# Tuning a minibinder against a Caldithrix periplasmic heavy metal sensor

Target, the periplasmic heavy metal sensor from Caldithrix sp.: MRISNSVLKHTGLCCTIILFTLVGTILGQPRRRTLPDSSEIGVMVDTLAANLTLSDSVKSKVNRVYFASFTELKKELGGNRDDFRAMRNIRREITEKREKDTMALLNDKQKKAFTKIIEKRHNQMRERMKERRRQF

Starting minibinder: SEIEELREELFVLVDRALDLIAERKRERGEDVDEAEYDEMAELLQDNDSPDVVSAFIAYFLDETDGNPSEEELAVAARIRELAAKIAA

Structure prediction before any mutation:
């Protein structure tokens, strides 16, 4: 039945390109969900730059913030740690720092738009979790 | 997709695991921080690599104080199996 081998993305603003199982099924490759790779981070920043109408200069700075943030996250979550609460705390801290550092690069109008993007993402995640619980 | 279906079952079981721990805490008269559990579920939705899932399973079983029920063992085993299938 589930022959697969195999899989997407954690936000609607980035890496929502679902490689159709067309490619994965035909080639037999499984899909995995891990921290975003360099290409996925680039798409996240491109999407953010378009939504906030960033200049090339500001976009370049945001790109550096995002790459540094996810590099640090990957390092801090690295393989040998069996402390899930610490992982949650690290993810929260690094995410908050990334958002703060990004905000510092934006003008007032862009800050308001970025805040709405962050709030929408949090609300969407919360709603999906509530919907999942009510189904089961 | 097949992976999406496996991930959905994984997240259902993660929610069940957290509910089982919460029930234990309430039976002991302890407060349950539901925001913490929501953040744990979010971490796994954003990153279900084998290392992160294994850390969650270890946390879950540690919360059973060395005396997991048959359901808790079954949930942990199925989560482990799903994570391996998703990673393959």
């Amino acid at each position: 039945m589930r022959i697969s081998n195999s899989v997407l993305k954690h936000t609607g603003l980035c890496c929502t390109i679902i490689l159709f199982t067309l490619v994965g099924t035909i080639l037999g490759q499984p899909r995995r969900r891990t921290l975003p790779d360099s290409s996925e981070i680039g798409v996240m920043v491109d999407t953010l730059a378009a939504n906030l109408t960033l200049s090339d200069s500001v976009k370049s700075k945001v790109n550096r913030v995002y790459f540094a943030s996810f590099t640090e996250l990957k390092k801090e979550l690295g393989g040998n740690r069996d402390d899930f609460r610490a992982m949650r705390n690290i993810r929260r801290e690094i995410t908050e720092k990334r958002e703060k550092d990004t905000m510092a690069l934006l003008n007032d109008k862009q800050k308001k738009a970025f805040t709405k993007i962050i709030e929408k993402r949090h609300n969407q995640m919360r709603e999906r979790m509530k919907e999942r619980r009510r189904q089961f | 997709s097949e992976i999406e279906e496996l991930r959905e079952e994984l997240f259902v079981l993660v929610d069940r695991a957290l509910d089982l721990i919460a029930e234990r805490k309430r039976e002991r008269g302890e407060d349950v921080d539901e925001a913490e559990y929501d953040e744990m579920a979010e971490l796994l939705q954003d990153n279900d690599s084998p290392d992160v899932v294994s850390a969650f399973i270890a946390y879950f079983l540690d919360e059973t104080d060395g005396n997991p029920s048959e359901e808790e063992l079954a949930v942990a085993a199925r989560i482990r199996e799903l994570a391996a299938k998703i990673a393959a």

All structures and binding outcomes described here were predicted computationally, and none was measured.

## 1. E23->Q and A55->I

E23->Q with A55->I was expected to leave affinity about the same as in the starting binder. Neither residue at position 23 engaged the target consistently. In the binder's third helix, isoleucine kept alanine's contacts with target F84 and M87 and also reached D83, while binder D48 lost a backbone hydrogen bond to target R33. The starting sequence remained the baseline.

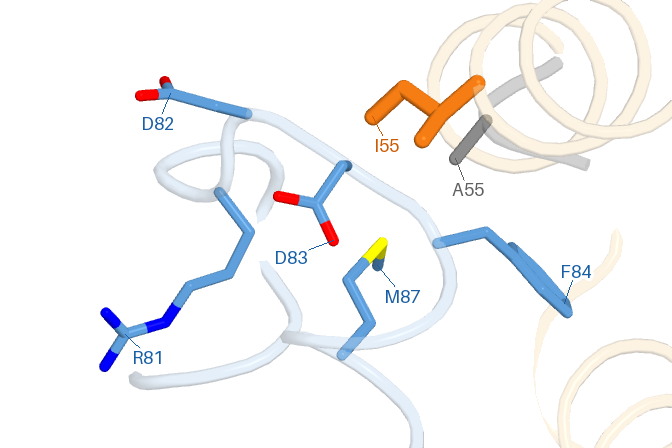
A55->I near target D83, F84 and M87, with the old side chain gray, the new one orange and target residues blue. Dashes in these pictures mark polar contacts in a single prediction; the text follows the consensus of the predictions, so the two can differ.

## 2. F11->Y and Q45->E

Together, F11->Y and Q45->E were expected to enhance affinity. Y11, in the first helix, rested against target R132 as phenylalanine had. In the second helix, Q45 had only grazed target M129 and R132, whereas E45 formed salt bridges with R31, R128 and R132. Placing an acid among arginines was the likelier source of the gain, although neither substitution was tested alone. This design became the baseline.

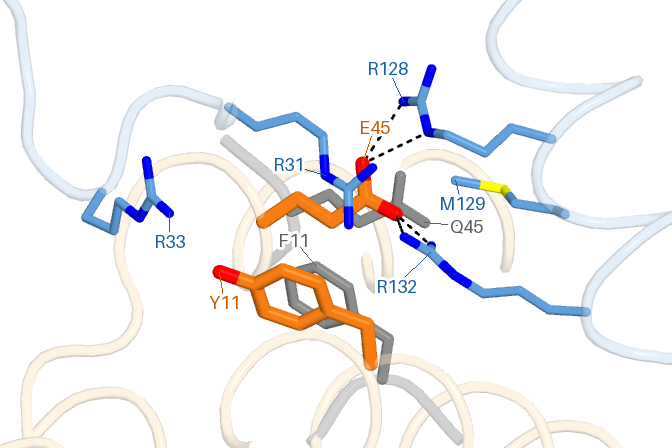
Q45->E and F11->Y with target R31, R128 and R132.

## 3. D15->T, E45->R and N47->P

A large reduction in affinity was predicted for D15->T, E45->R and N47->P. T15 touched target M129 but gave up aspartate's salt bridge to R132. R45 replaced the newly gained salt bridges with a positive charge beside target R128, and proline lost the loop asparagine's faint contact with target R33. The charge reversal probably contributed, and the design was dropped.

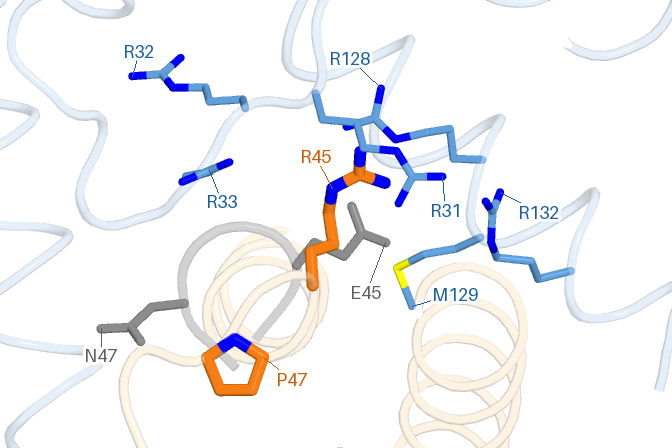
E45->R and N47->P near target R31, R33, R128 and R132.

## 4. R7->M and N47->M

R7->M and N47->M were expected to reduce affinity sharply, and no reliable complex emerged. In the baseline, binder R7 lay against target R33 despite their shared charge, and N47 brushed the same residue. Those modest contacts did not explain so large a loss. Neither methionine was kept.

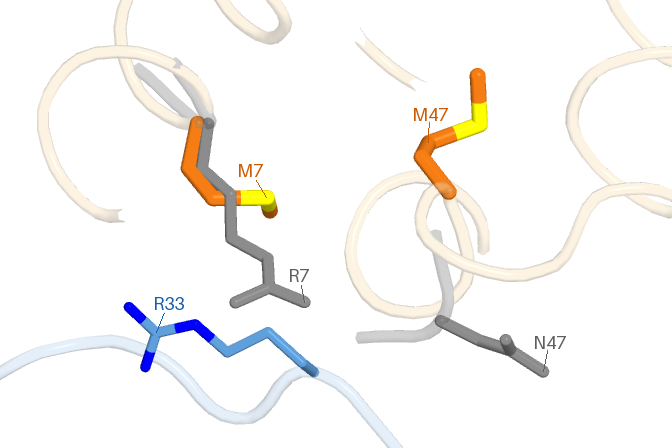
R7->M and N47->M beside target R33, with the variant laid onto the earlier design's pose.

## 5. E4->S, D15->Y and M40->I

Combining E4->S, D15->Y and M40->I was expected to reduce affinity. Serine lost a marginal contact with target R33, while I40 preserved methionine's packing against target F84 and R88. Y15, like threonine before it, met target M129 and could not form the R132 salt bridge. That loss, along with the bridge from binder E36 to target R85, may have mattered. The baseline stood.

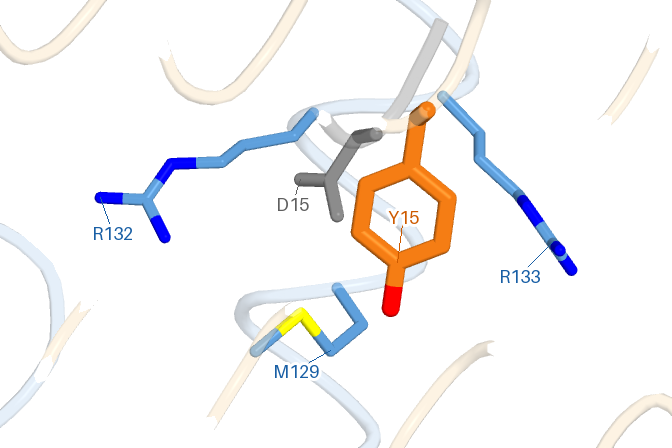
D15->Y among target M129, R132 and R133.

## 6. A55->R

On its own, A55->R was expected to make little difference to affinity. Alanine had touched target D82 and F84, and arginine lay along R81, F84 and M87 without forming a salt bridge. Elsewhere, binder D19 gained a bridge to target R133 and binder E45 lost its bridge to R31. The site appeared to have room for a long, flexible side chain, but alanine stayed.

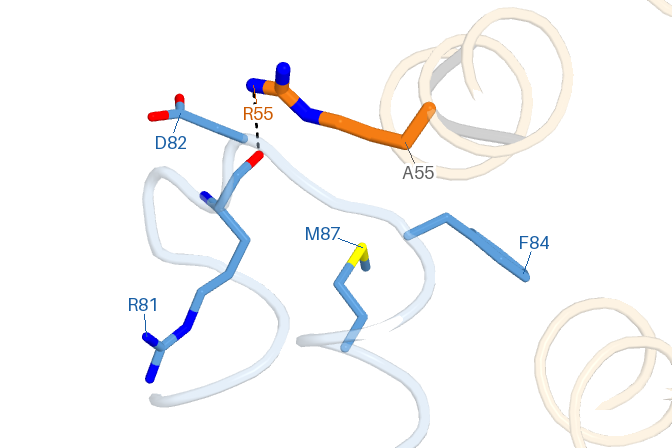
A55->R near target R81, D82, F84 and M87, with the old binder laid onto the new pose.

## 7. R7->F, A41->D and Y59->T

With R7->F, A41->D and Y59->T, expected affinity fell steeply and the binder could not be placed reliably. R7 had contacted target R33, A41 had sat against M129, and Y59 had touched F84 and hydrogen-bonded to R85. A charge facing methionine or the loss of an aromatic ring could each have been costly. All three substitutions were discarded.

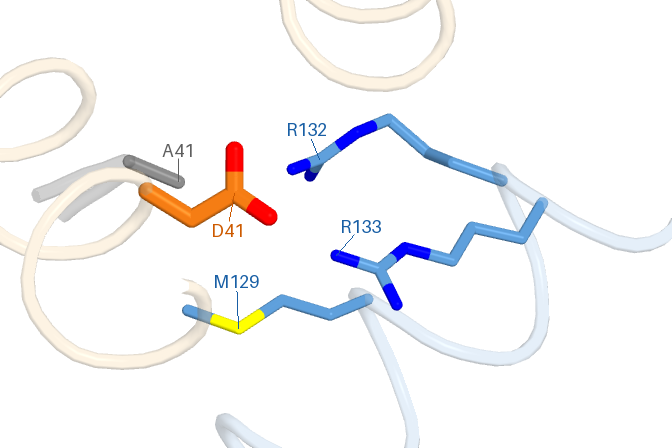
A41->D beside target M129, R132 and R133.

## 8. E34->S and E36->L

The pair E34->S and E36->L was expected to reduce affinity. Position 34 had no consistent target partner before or after. L36 still lay against target R88 but lacked glutamate's salt bridges to R85 and R88, and binder E39 also lost its bridge to R88. Packing alone seemed a poor replacement for charge pairing here, and the baseline was retained.

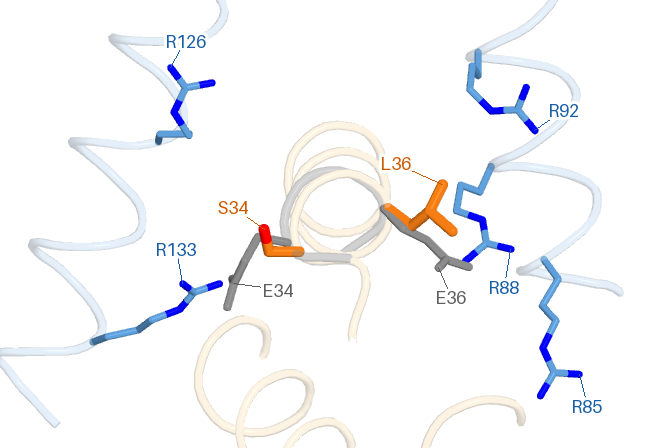
E36->L and E34->S with target R85, R88 and R92.

## 9. D15->E, D38->F and L43->A

D15->E, D38->F and L43->A were expected to reduce affinity greatly, leaving no trustworthy model of the complex. E15 retained the charge that had paired with target R132, but F38 removed the acid that had bridged to R126 and R133. Alanine was probably too small to fill leucine's place among target F84, M87, R88 and R91. The effects could not be separated, and the design was set aside.

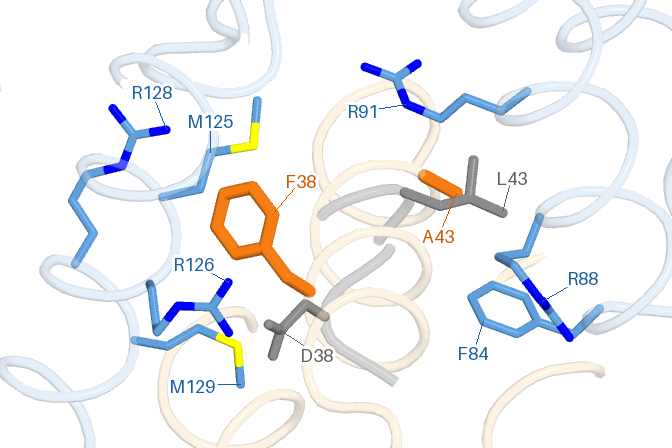
D38->F and L43->A near target F84, R88, R91, R126 and M129.

## 10. E36->Q and M40->W

Much lower affinity was expected from E36->Q with M40->W, and the binding geometry was uncertain. Glutamine resembles glutamate in shape but lacks the charge that had paired with target R85 and R88. Tryptophan may also have crowded the space methionine occupied between target F84 and R88. The baseline was unchanged.

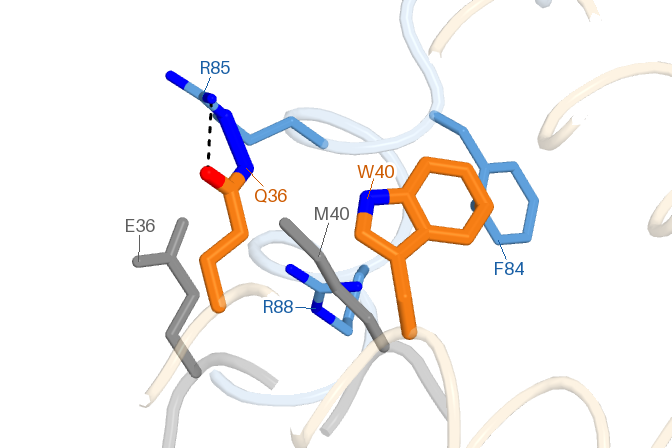
E36->Q and M40->W beside target F84, R85 and R88.

## 11. E42->F

The single substitution E42->F was expected to reduce affinity. Glutamate had formed salt bridges with target R91 and R121 while touching M125. Phenylalanine contacted M125 and M129 instead, and binder E45 lost its bridge to target R31. Although aromatic rings often pack well with methionine, this apparently did not repay the lost charge pairing, so E42 stayed.

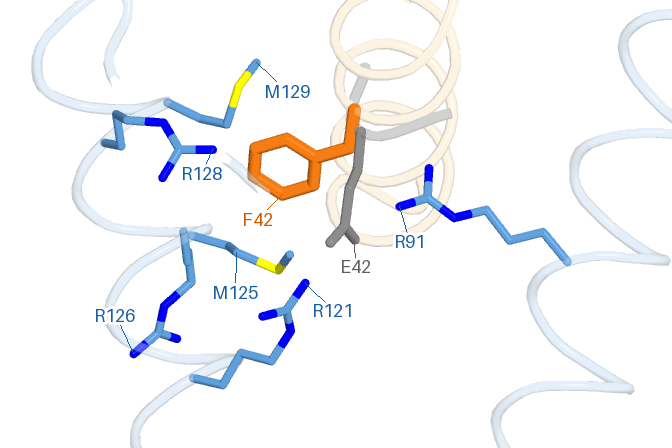
E42->F among target R91, R121, M125 and M129.

## 12. E4->N, E36->K and D46->S

E4->N, E36->K and D46->S were together expected to reduce affinity substantially. N4 lost a slight contact with target R33. K36 brought positive charge next to target R88, where glutamate had formed a salt bridge, and binder E39 disengaged from that arginine too. S46 made only a hydrogen bond to target R91, replacing a salt bridge there and a backbone hydrogen bond to T34. Poorer charge matching was a plausible cause, and nothing was carried forward.

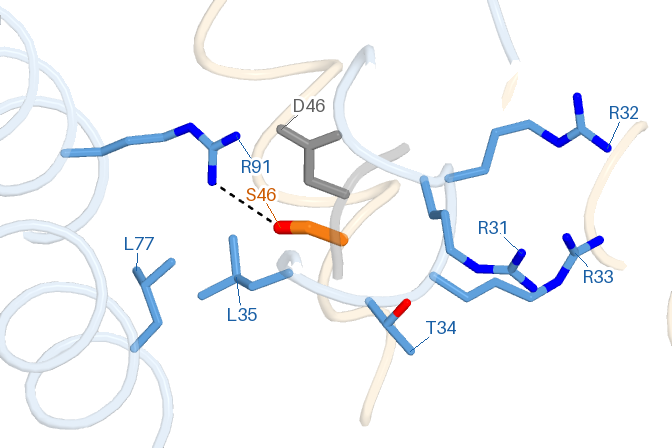
D46->S near target R33, T34 and R91.

## 13. R7->Q, A55->Y and F56->W

For R7->Q, A55->Y and F56->W, the expectation was a severe reduction in affinity, with no dependable bound arrangement. Binder A55 and F56 had both touched target F84, so enlarging them together may have overfilled that region. However, the design also replaced R7, the neighbor of target R33, which left the cause ambiguous. It was not adopted.

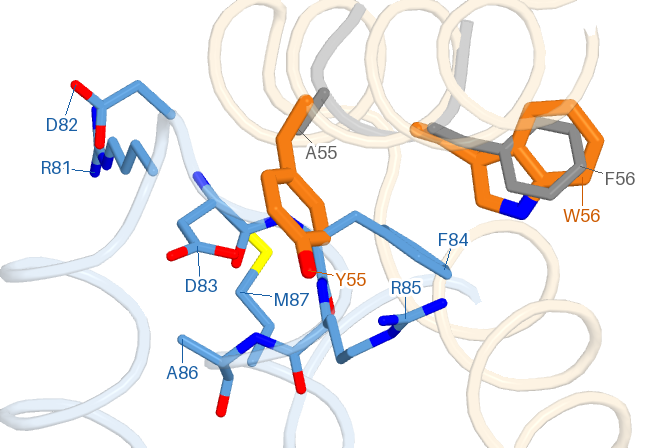
A55->Y and F56->W near target D82, F84 and M87, with the variant laid onto the earlier design's pose.

## 14. R7->E, E39->Y and M40->Y

The combination of R7->E, E39->Y and M40->Y was expected to reduce affinity markedly and gave no credible complex. E7 might in principle have complemented target R33. Y39, though, removed the acid paired with target R88 and R92, and Y40 put a rigid ring where flexible methionine had met F84 and R88. Any benefit from E7 was impossible to judge, and the baseline held.

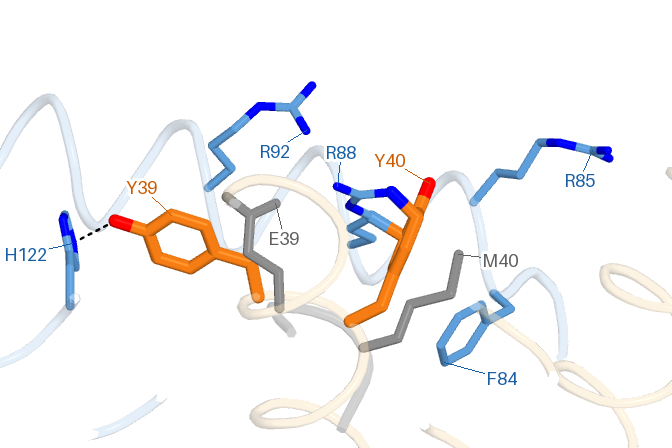
E39->Y and M40->Y beside target F84, R88 and R92.

## 15. D38->E and L43->D

Affinity was expected to drop greatly with D38->E and L43->D, and the binder's position was unresolved. E38 lengthened the acid facing target R126 and R133 without changing its charge. D43 was the more drastic change, putting a carboxylate where leucine had nestled against target F84 and M87. Even with R88 and R91 nearby, this site probably needed a hydrophobic side chain. Both substitutions were dropped.

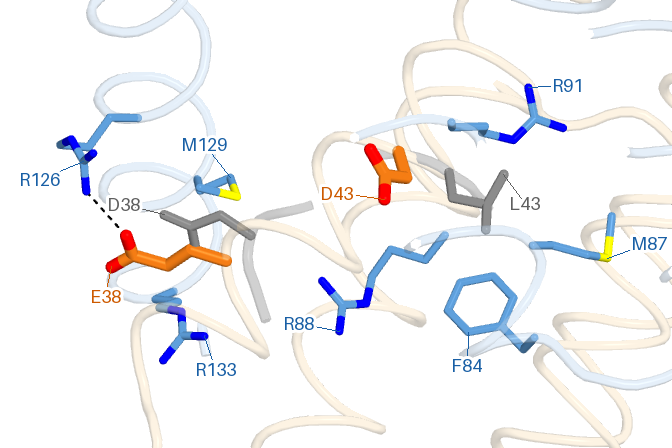
L43->D and D38->E with target F84, M87, R91, R126 and R133.

## 16. N47->D

N47->D alone was expected to enhance affinity. In the loop after the binder's second helix, asparagine had merely skimmed target R33, whereas aspartate formed a salt bridge with R81. Binder D38 also gained contact with target M125, while binder R7 left R33 and binder E8 lost its bridge to R132. Because the side chain's size hardly changed, the added charge was the likely cause. This design became the baseline.

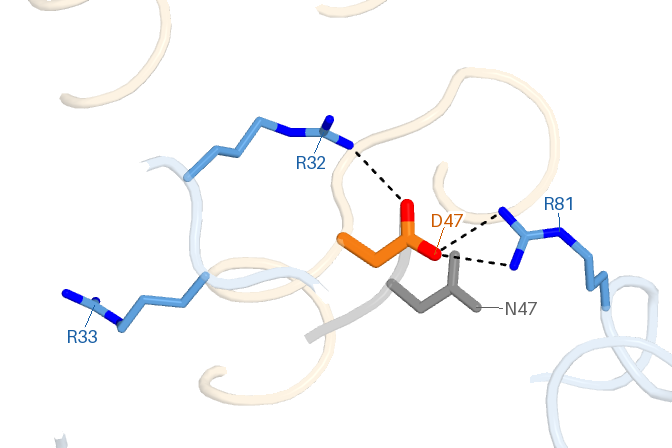
N47->D near target R32, R33 and R81.

## 17. E23->Q, D46->E and A55->I

E23->Q, D46->E and A55->I were expected to enhance affinity over that baseline. Position 23 again had no regular target partner. E46 kept the salt bridge to target R91 and now lay along that arginine instead of R33. I55 extended alanine's contacts with target D82 and F84 to include R81 and D83. Since Q23 and I55 had been neutral in design 1, the gain may have come from E46 or from the changed surroundings. All three entered the baseline.

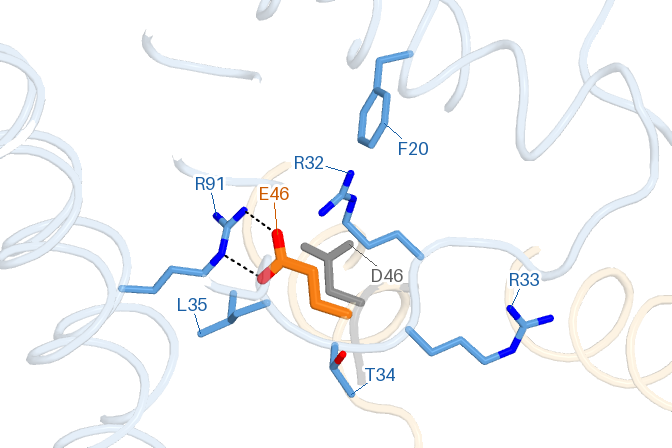
D46->E near target R33, T34 and R91.

## 18. E4->R, D47->I and I55->W

A pronounced reduction in affinity was expected for E4->R, D47->I and I55->W. Position 4 only exchanged a glancing contact with target P30 for one with G28. I47 touched target L77 but forfeited the R81 salt bridge, and binder S49 lost its hydrogen bond to R81. W55 reached target N80, R81 and M87 and hydrogen-bonded to the R81 backbone, but no longer met F84. The lost R81 pairing and F84 packing probably outweighed these additions, and the baseline was kept.

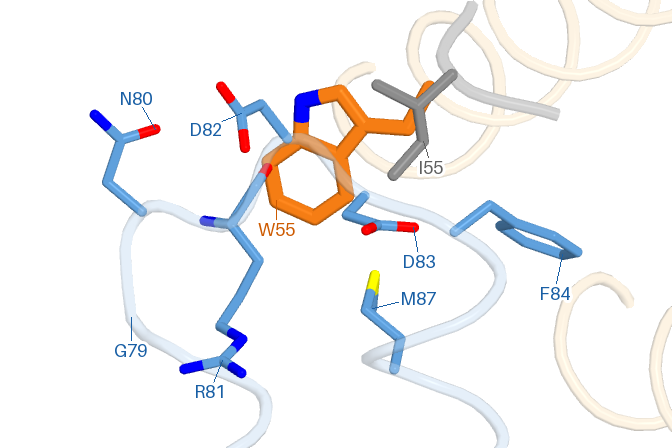
I55->W near target N80, R81, F84 and M87.

## What the predictions favored

The best binder was design 17, carrying F11->Y, E23->Q, Q45->E, D46->E, N47->D and A55->I. Its interface was modelled with confidence, and it was expected to enhance affinity greatly over the starting binder.

Final sequence: SEIEELREELYVLVDRALDLIAQRKRERGEDVDEAEYDEMAELLEEDDSPDVVSIFIAYFLDETDGNPSEEELAVAARIRELAAKIAA

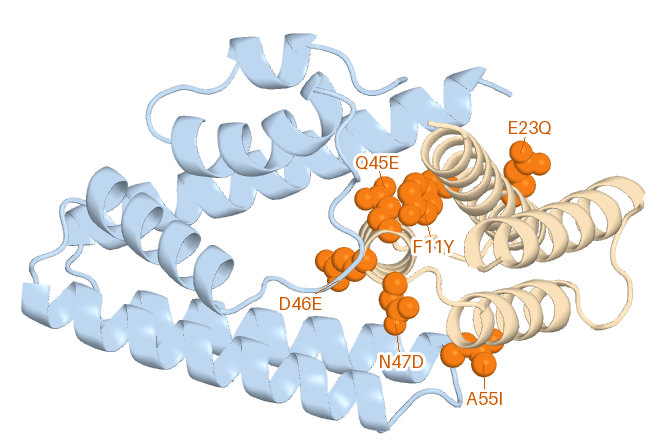
The final complex, with the target pale blue, the binder pale orange and side chains that differ from the start shown as orange spheres.

The predictions favored acids facing this target's many arginines, mostly from the binder's second helix. Binder E36 and E39 covered target R85, R88 and R92, and binder D38 paired with R126 and R133. Binder E42 and E46 engaged target R91, E45 met R128 and R132, D15 also met R132, and D47 paired with R81. Single substitutions supported the acids at 42 and 47 most directly, while the others were changed only in combinations.

The models also favored a hydrophobic center, with binder M40, L43, L44, V52, I55 and F56 gathered around target F84, and L43 and V52 also reaching M87. Binder Y11 and V12 lay against target R132, V12 and L13 against F136, and A41 against M129.

The predictions argued against neutralizing or reversing the interface acids, shrinking or charging binder L43, and placing large aromatics at binder positions 40 or 55, though most of this evidence came from combined substitutions. Every design that replaced binder R7 also fared very poorly, always alongside other changes, so keeping it was the cautious choice despite its proximity to target R33.